A tryptophan lies at one end of a largely helical site on the target, the putative catalytic core domain of a Pseudoalteromonas MazG NTP pyrophosphohydrolase. Small polar residues and methionines fill the middle of the site, and glutamates cluster beyond them.

Target sequence: MGICKKTLFNSAIEKWGVKTQASMAMGECGELTAELNKLFIQERMGHRDNVIEEIADVAIMSEQIIHMLGAEDELEKVKLKKLERLSGIINDTIYHPHKEVHHDEI

Starting 65-residue minibinder: VIKELLESTPDNDVLYIAAPRAMNIVANDEPGDEEVEAVLERLKNAGEEFEQLYDKLLRRYRKRQ

Folding the sequences together gives this model.
Amino acid sequence: MGICKKTLFNSAIEKWGVKTQASMAMGECGELTAELNKLFIQERMGHRDNVIEEIADVAIMSEQIIHMLGAEDELEKVKLKKLERLSGIINDTIYHPHKEVHHDEI
Amino acid sequence: VIKELLESTPDNDVLYIAAPRAMNIVANDEPGDEEVEAVLERLKNAGEEFEQLYDKLLRRYRKRQ
């Protein structure tokens, strides 16, 4: 693809506005949530490709939101911190055996 | 809930909330075709800045049909 993503993101913002991009991102997150439930929780057949499509949509919109914030470097630092926390939880450096761990700690 | 949101104001800014909610109705196979169609009609007539939301919701709604 011979297209710069920043140019596309700026064009979308100019054409439709910041509020539309945020609203689209909200919609994509909801669609990914639905497909994850169908594939993994409900164990329905035939939803693998739908999950991949919704992940692509969410990934692209997440990049656009970070571009709008000008926060690409901040995002990478925060991601690293979250992965280090996850590693600590898995390796029992944060986890206590008698403590129930919320599913959303990642 | 969507019907009440749309009736609460003629301001098209409510569509930034109503559209993703309608997309959720479609994505989760929930009943609510009348509410989704109301959102589609408002988006269709709301101007160029809403066309991306309209096109996406319409594609998803037609696929469900």

All structures and binding effects described here were computed, and only experiments could confirm them.

The binder's helix 2 ran along the target from K19 to K38, while its helix 4 reached from target W16, across T20, S23 and M24, to E28, E31 and E54. Each mutant was made from, and compared with, the incumbent, the best design up to that point.

## Mutant 1: M23H and E49Y

Binder M23, in helix 2, grazed target G27 and E31. Binder E49, in helix 4, packed against target W16 and hydrogen-bonded through its backbone to T20. The mutant ranked far worse and was discarded. Y49 kept those contacts and H23 gained a hydrogen bond to target E31, but binder K56 lost its salt bridge to that glutamate. The histidine may have competed for E31, although the tyrosine could also have been responsible.

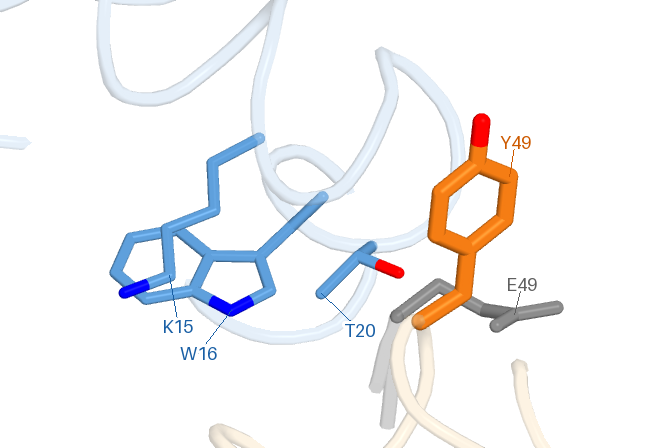
E49Y beside target K15, W16 and T20, with the old side chain in gray, the new one in orange and target residues in blue. Here and below, any dashes link polar atoms that lie close in one sampled model; the description keeps to bonds found in a majority of the models.

## Mutant 2: E49L and L53V

Binder E49 lay against target W16, and L53, a turn further along helix 4, covered target T20, S23 and M24. Predicted affinity fell sharply, and the incumbent stood. The mutant could not be placed reliably on the target. Valine is shorter than leucine and less suited to helices, which may have loosened the central packing, but the edits were not separated.

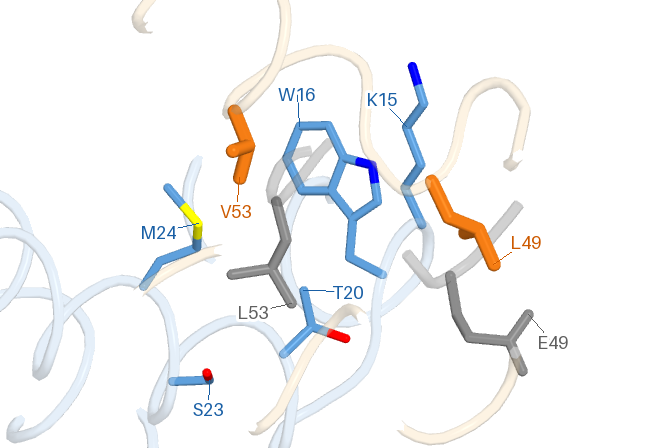
L53V and E49L with target K15, W16, T20, S23 and M24.

## Mutant 3: E48P

Binder E48, in helix 4, only brushed target K15 and W16. The mutant scored above the incumbent and replaced it. P48 still just grazed W16, so contacts did not explain the gain. Proline may have stiffened the neighboring backbone in a useful shape.

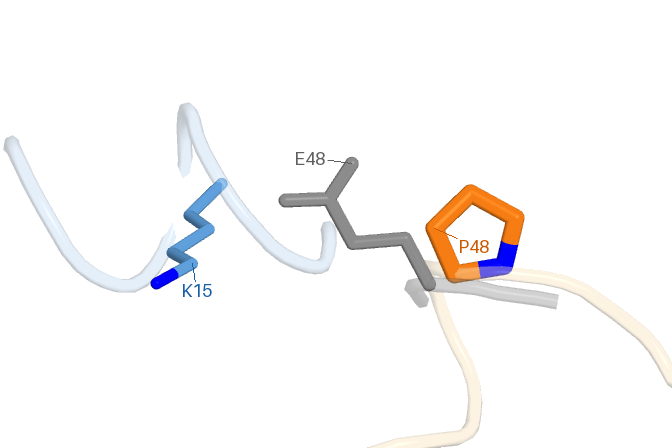
E48P near target K15.

## Mutant 4: E49D and Q52N

Binder E49 and Q52 both packed against target W16, and Q52 also touched M24 and hydrogen-bonded to Q21. Shortening each by one methylene was predicted to impair binding severely, and neither edit was kept. No dependable binding pose emerged. Aspartate and asparagine offer less nonpolar surface and favor helices less than the residues they replaced, and either effect could have mattered.

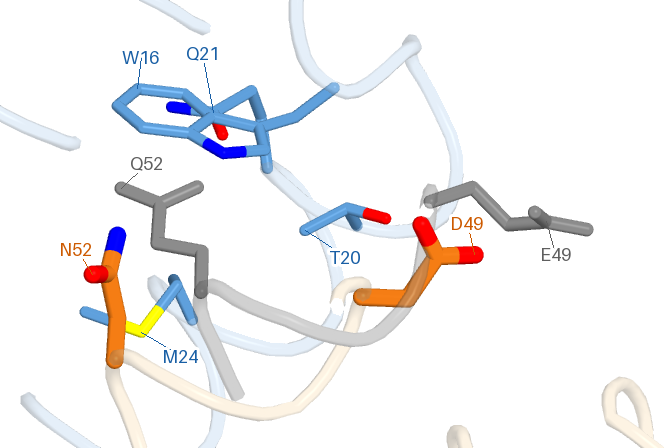
Q52N and E49D with target W16, T20, Q21 and M24.

## Mutant 5: Q52P and K56H

Binder Q52 contacted target W16, Q21 and M24. Binder K56, next along that face of helix 4, rested on target M24 and formed salt bridges with E28 and E31. The pair was predicted to strengthen binding, and both edits were carried forward. P52 packed against target W16 and T20, while H56 lay against M24 and E31 and hydrogen-bonded to the latter. Binder M23 also settled onto target G27. Compact rings may have fitted well enough to outweigh the lost salt bridges and Q21 hydrogen bond.

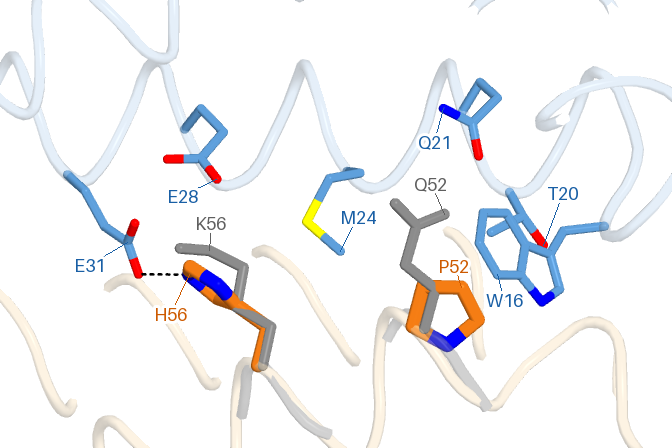
K56H and Q52P with target W16, T20, Q21, M24, E28 and E31.

## Mutant 6: P52Q and R60K

Binder P52 sat against target W16 and T20, and R60, further along helix 4, formed salt bridges with target E31 and E54. Predicted affinity was essentially unchanged, so the incumbent remained. Q52 recovered its hydrogen bond to target Q21, and K60 preserved both salt bridges. Either the edits offset each other or both were close to neutral.

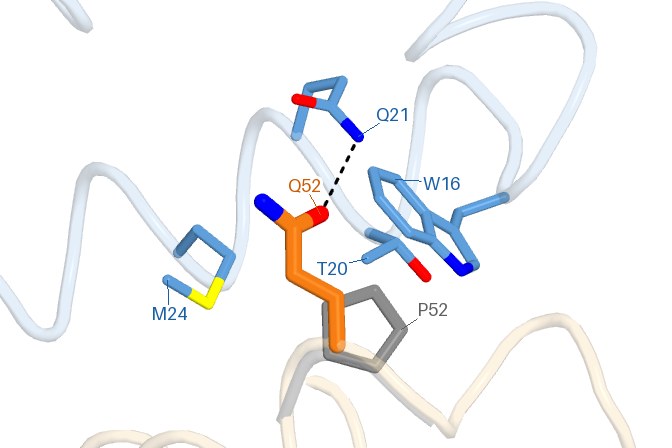
P52Q with target W16, T20, Q21 and M24.

## Mutant 7: R60K

The arginine that paired with target E31 and E54 was now replaced on its own. This mutant ranked level with the incumbent and was not adopted. K60 reached both glutamates and packed against E31, suggesting that either positive side chain served. By comparison with mutant 6, glutamine and proline were also about equivalent at binder position 52, which pointed indirectly to K56H as the source of the gain in mutant 5.

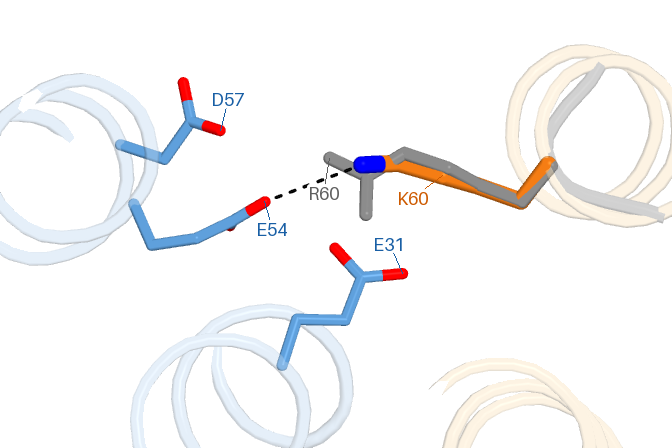
R60K with target E31, E54 and D57.

## Mutant 8: V1S and R60K

Binder V1, at the N-terminus, had no persistent contact with the target, whereas R60 bridged target E31 and E54. Together the edits were predicted to improve binding, and both entered the incumbent. K60 behaved as before, and S1 made no lasting contact. Since R60K alone had been neutral, V1S appeared to make the difference, for reasons the contacts did not reveal.

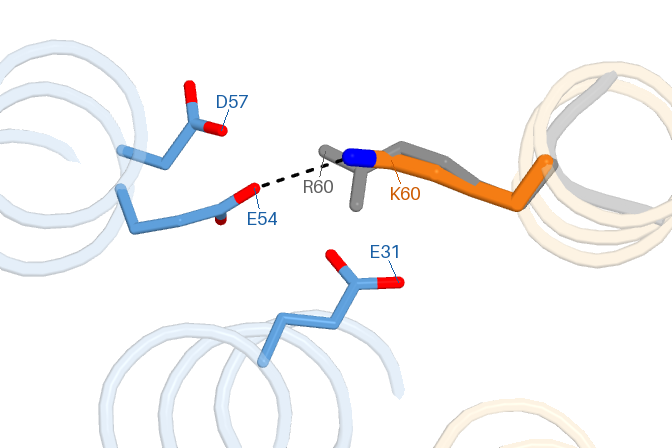
R60K alongside target E31, E54 and D57.

## Mutant 9: P52R and L53R

In the incumbent, binder P52 packed against target W16, T20 and M24, and L53 against S23 and M24. The double mutant scored far below it and was dropped. Its position on the target was uncertain. Two long, charged side chains were probably hard to accommodate over this uncharged patch.

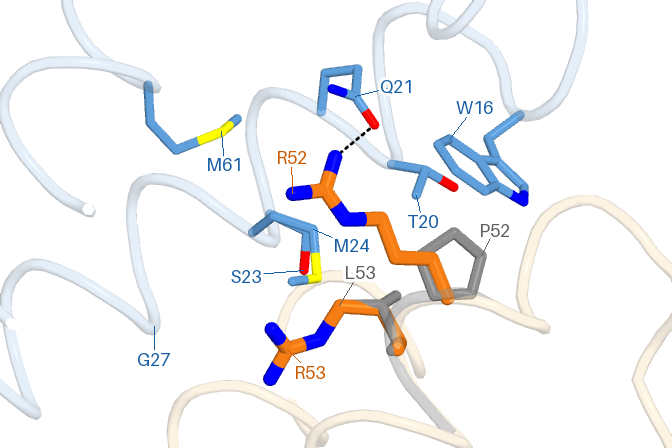
P52R and L53R with target W16, T20, Q21, S23, M24, G27 and M61.

## Mutant 10: E49R and L53F

Binder E49 contacted target W16 and T20, while L53 rested on S23 and M24. Predicted affinity dropped steeply, leaving the incumbent in place. F53 retained the leucine's partners, but R49 lost W16 and only skimmed T20. In helix 2, binder D13 lost its salt bridge to target K19, and binder Y16 traded its contacts with target S23 for hydrogen bonds to T20. The larger side chains may have pushed the binder out of register.

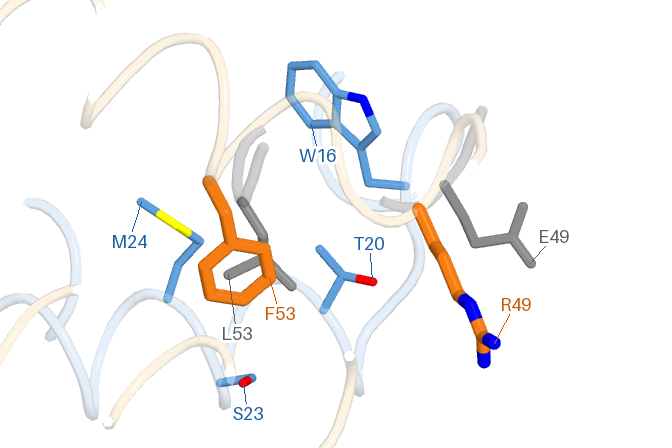
L53F and E49R with target W16, T20, S23 and M24.

## Mutant 11: N24R and N28F

These two binder asparagines in helix 2 made only glancing contact, N24 with target G30 and N28 with target A34. The mutant scored about the same as the incumbent and was not retained. R24 remained marginal, while F28 packed against target T33 and A34. Extra nonpolar contact at this edge apparently added little, unless the arginine canceled it.

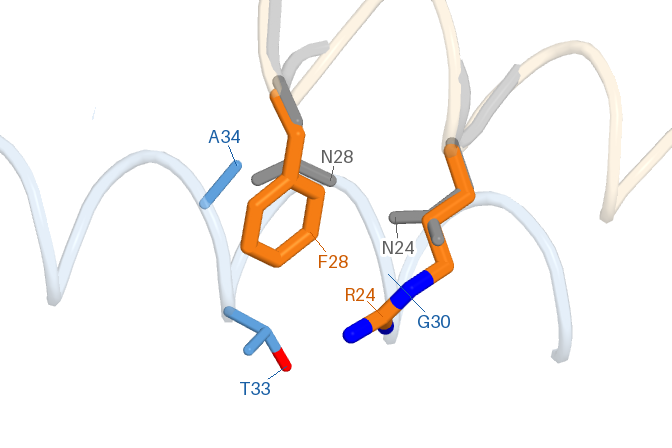
N28F and N24R with target G30, T33 and A34.

## Mutant 12: L53A

Binder L53 lay across target S23 and M24. Trimming it to alanine was predicted to weaken binding, and the leucine stayed. A53 scarcely reached M24, and binder K60 lost its salt bridge to target E31. Binder M23 picked up contact with target M24, evidently without compensating. This single edit suggested that the leucine's nonpolar bulk helped seat helix 4.

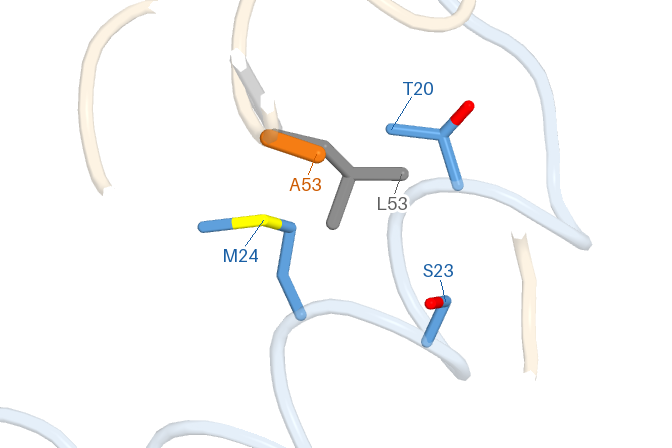
L53A with target T20, S23 and M24.

## Mutant 13: L15K

Binder L15, in helix 2, touched target S23 only lightly. The mutant ranked far worse than the incumbent and was set aside. No trustworthy pose was found, and so slight a contact hardly accounted for the loss. The leucine may have supported the binder's own fold, or the new charge may have been unwelcome near target K19.

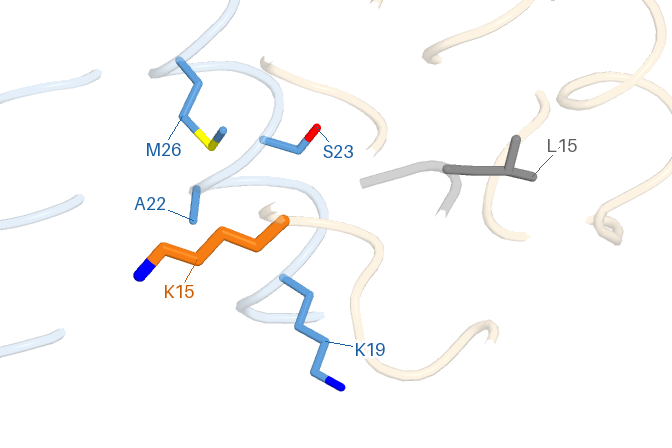
L15K, overlaid on the earlier design's pose, with target K19, A22, S23 and M26.

## Mutant 14: E49L and L53R

Binder E49 again started against target W16 and T20, and L53 against S23 and M24. The edits were predicted to impair binding greatly, and neither was carried forward. L49 kept the glutamate's contacts, while R53 packed against target M24 and hydrogen-bonded to the backbone of S23. Binder M23 shifted from target G27 to E31, and binder E30 replaced D29 as the partner of target K38. The arginine may have displaced helix 2, though E49L could not be excluded as a cause.

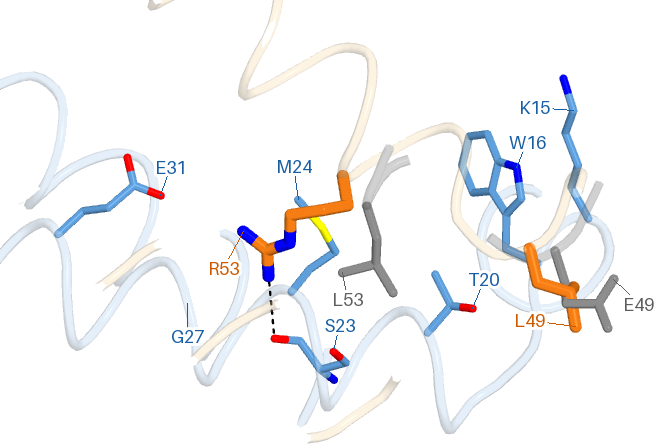
L53R and E49L with target K15, W16, T20, S23, M24, G27 and E31.

## Mutant 15: N24W and D29S

Binder N24 grazed target G30, and D29, in the loop after helix 2, formed a salt bridge with target K38. The mutant scored well below the incumbent, by a large margin, and was discarded. W24 packed onto G30, but S29 had no lasting partner. Loss of the charge pair was a plausible cause, as was crowding by the tryptophan.

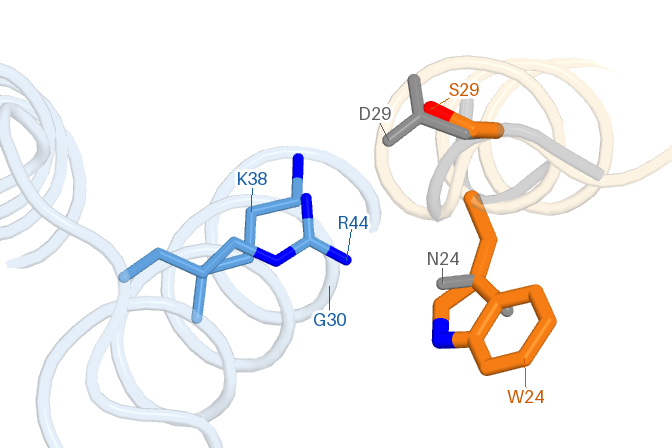
N24W and D29S with target G30, K38 and R44.

## Mutant 16: E51D and K60M

Binder E51, in helix 4, no longer had a steady target contact, while K60 paired with target E31 and E54. Predicted affinity fell, and the incumbent was retained. D51 likewise made no contact. M60 still packed against E31 but could form neither salt bridge, and binder M23 lost its packing on target G27. The missing positive charge was the likelier cause, although it was not tested alone.

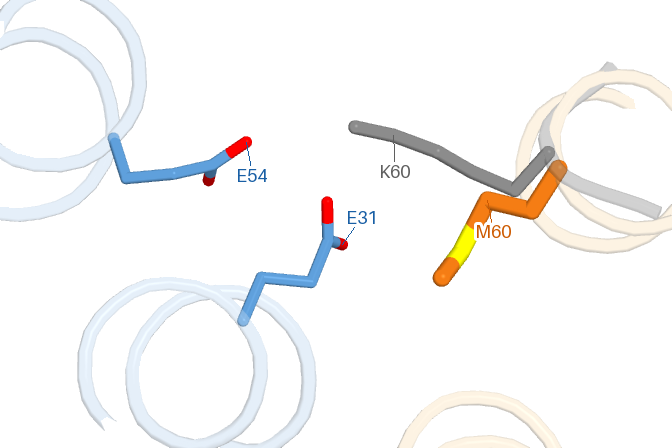
K60M with target E31 and E54.

## The final design and the target's preferences

Mutant 8 was the best overall. It carried V1S, E48P, Q52P, K56H and R60K, ranked far better than the starting design, and had a confidently predicted interface.

Final sequence: SIKELLESTPDNDVLYIAAPRAMNIVANDEPGDEEVEAVLERLKNAGPEFEPLYDHLLRKYRKRQ

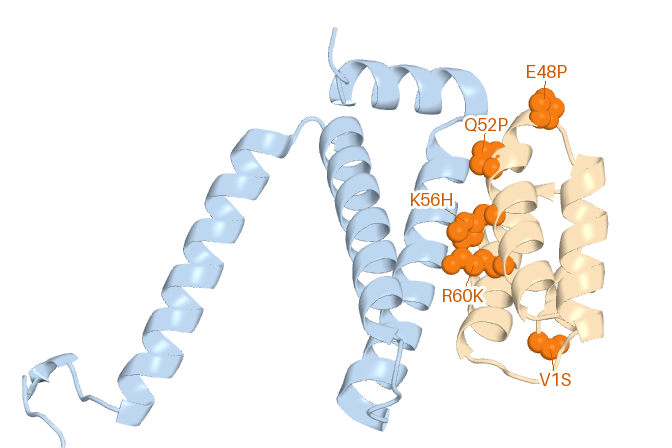
The whole final complex, with the target in pale blue, the binder in pale orange and side chains that differ from the start as orange spheres.

The predictions favored close packing by binder helix 4 over target W16, T20, S23 and M24. Leucine was preferred at binder position 53, and proline or glutamine served at 52. Every replacement of E49 fared badly, though always alongside another edit. Toward the target's glutamates, the predictions favored histidine at binder position 56, hydrogen-bonded to E31, and lysine or arginine at 60, bridging E31 and E54. Proline at 48 and, apparently, serine at 1 helped without adding contacts.

On the binder's other side, Y16, P20, M23 and A27 packed along the target helix, flanked by acidic D13 and D29, which paired with target K19 and K38. Of these, only M23 and D29 were edited, and neither alone. The predictions argued against shrinking binder L53 or making L15 a lysine and, less directly, against bulky or charged residues at 53 and removing the charges at 29 and 60.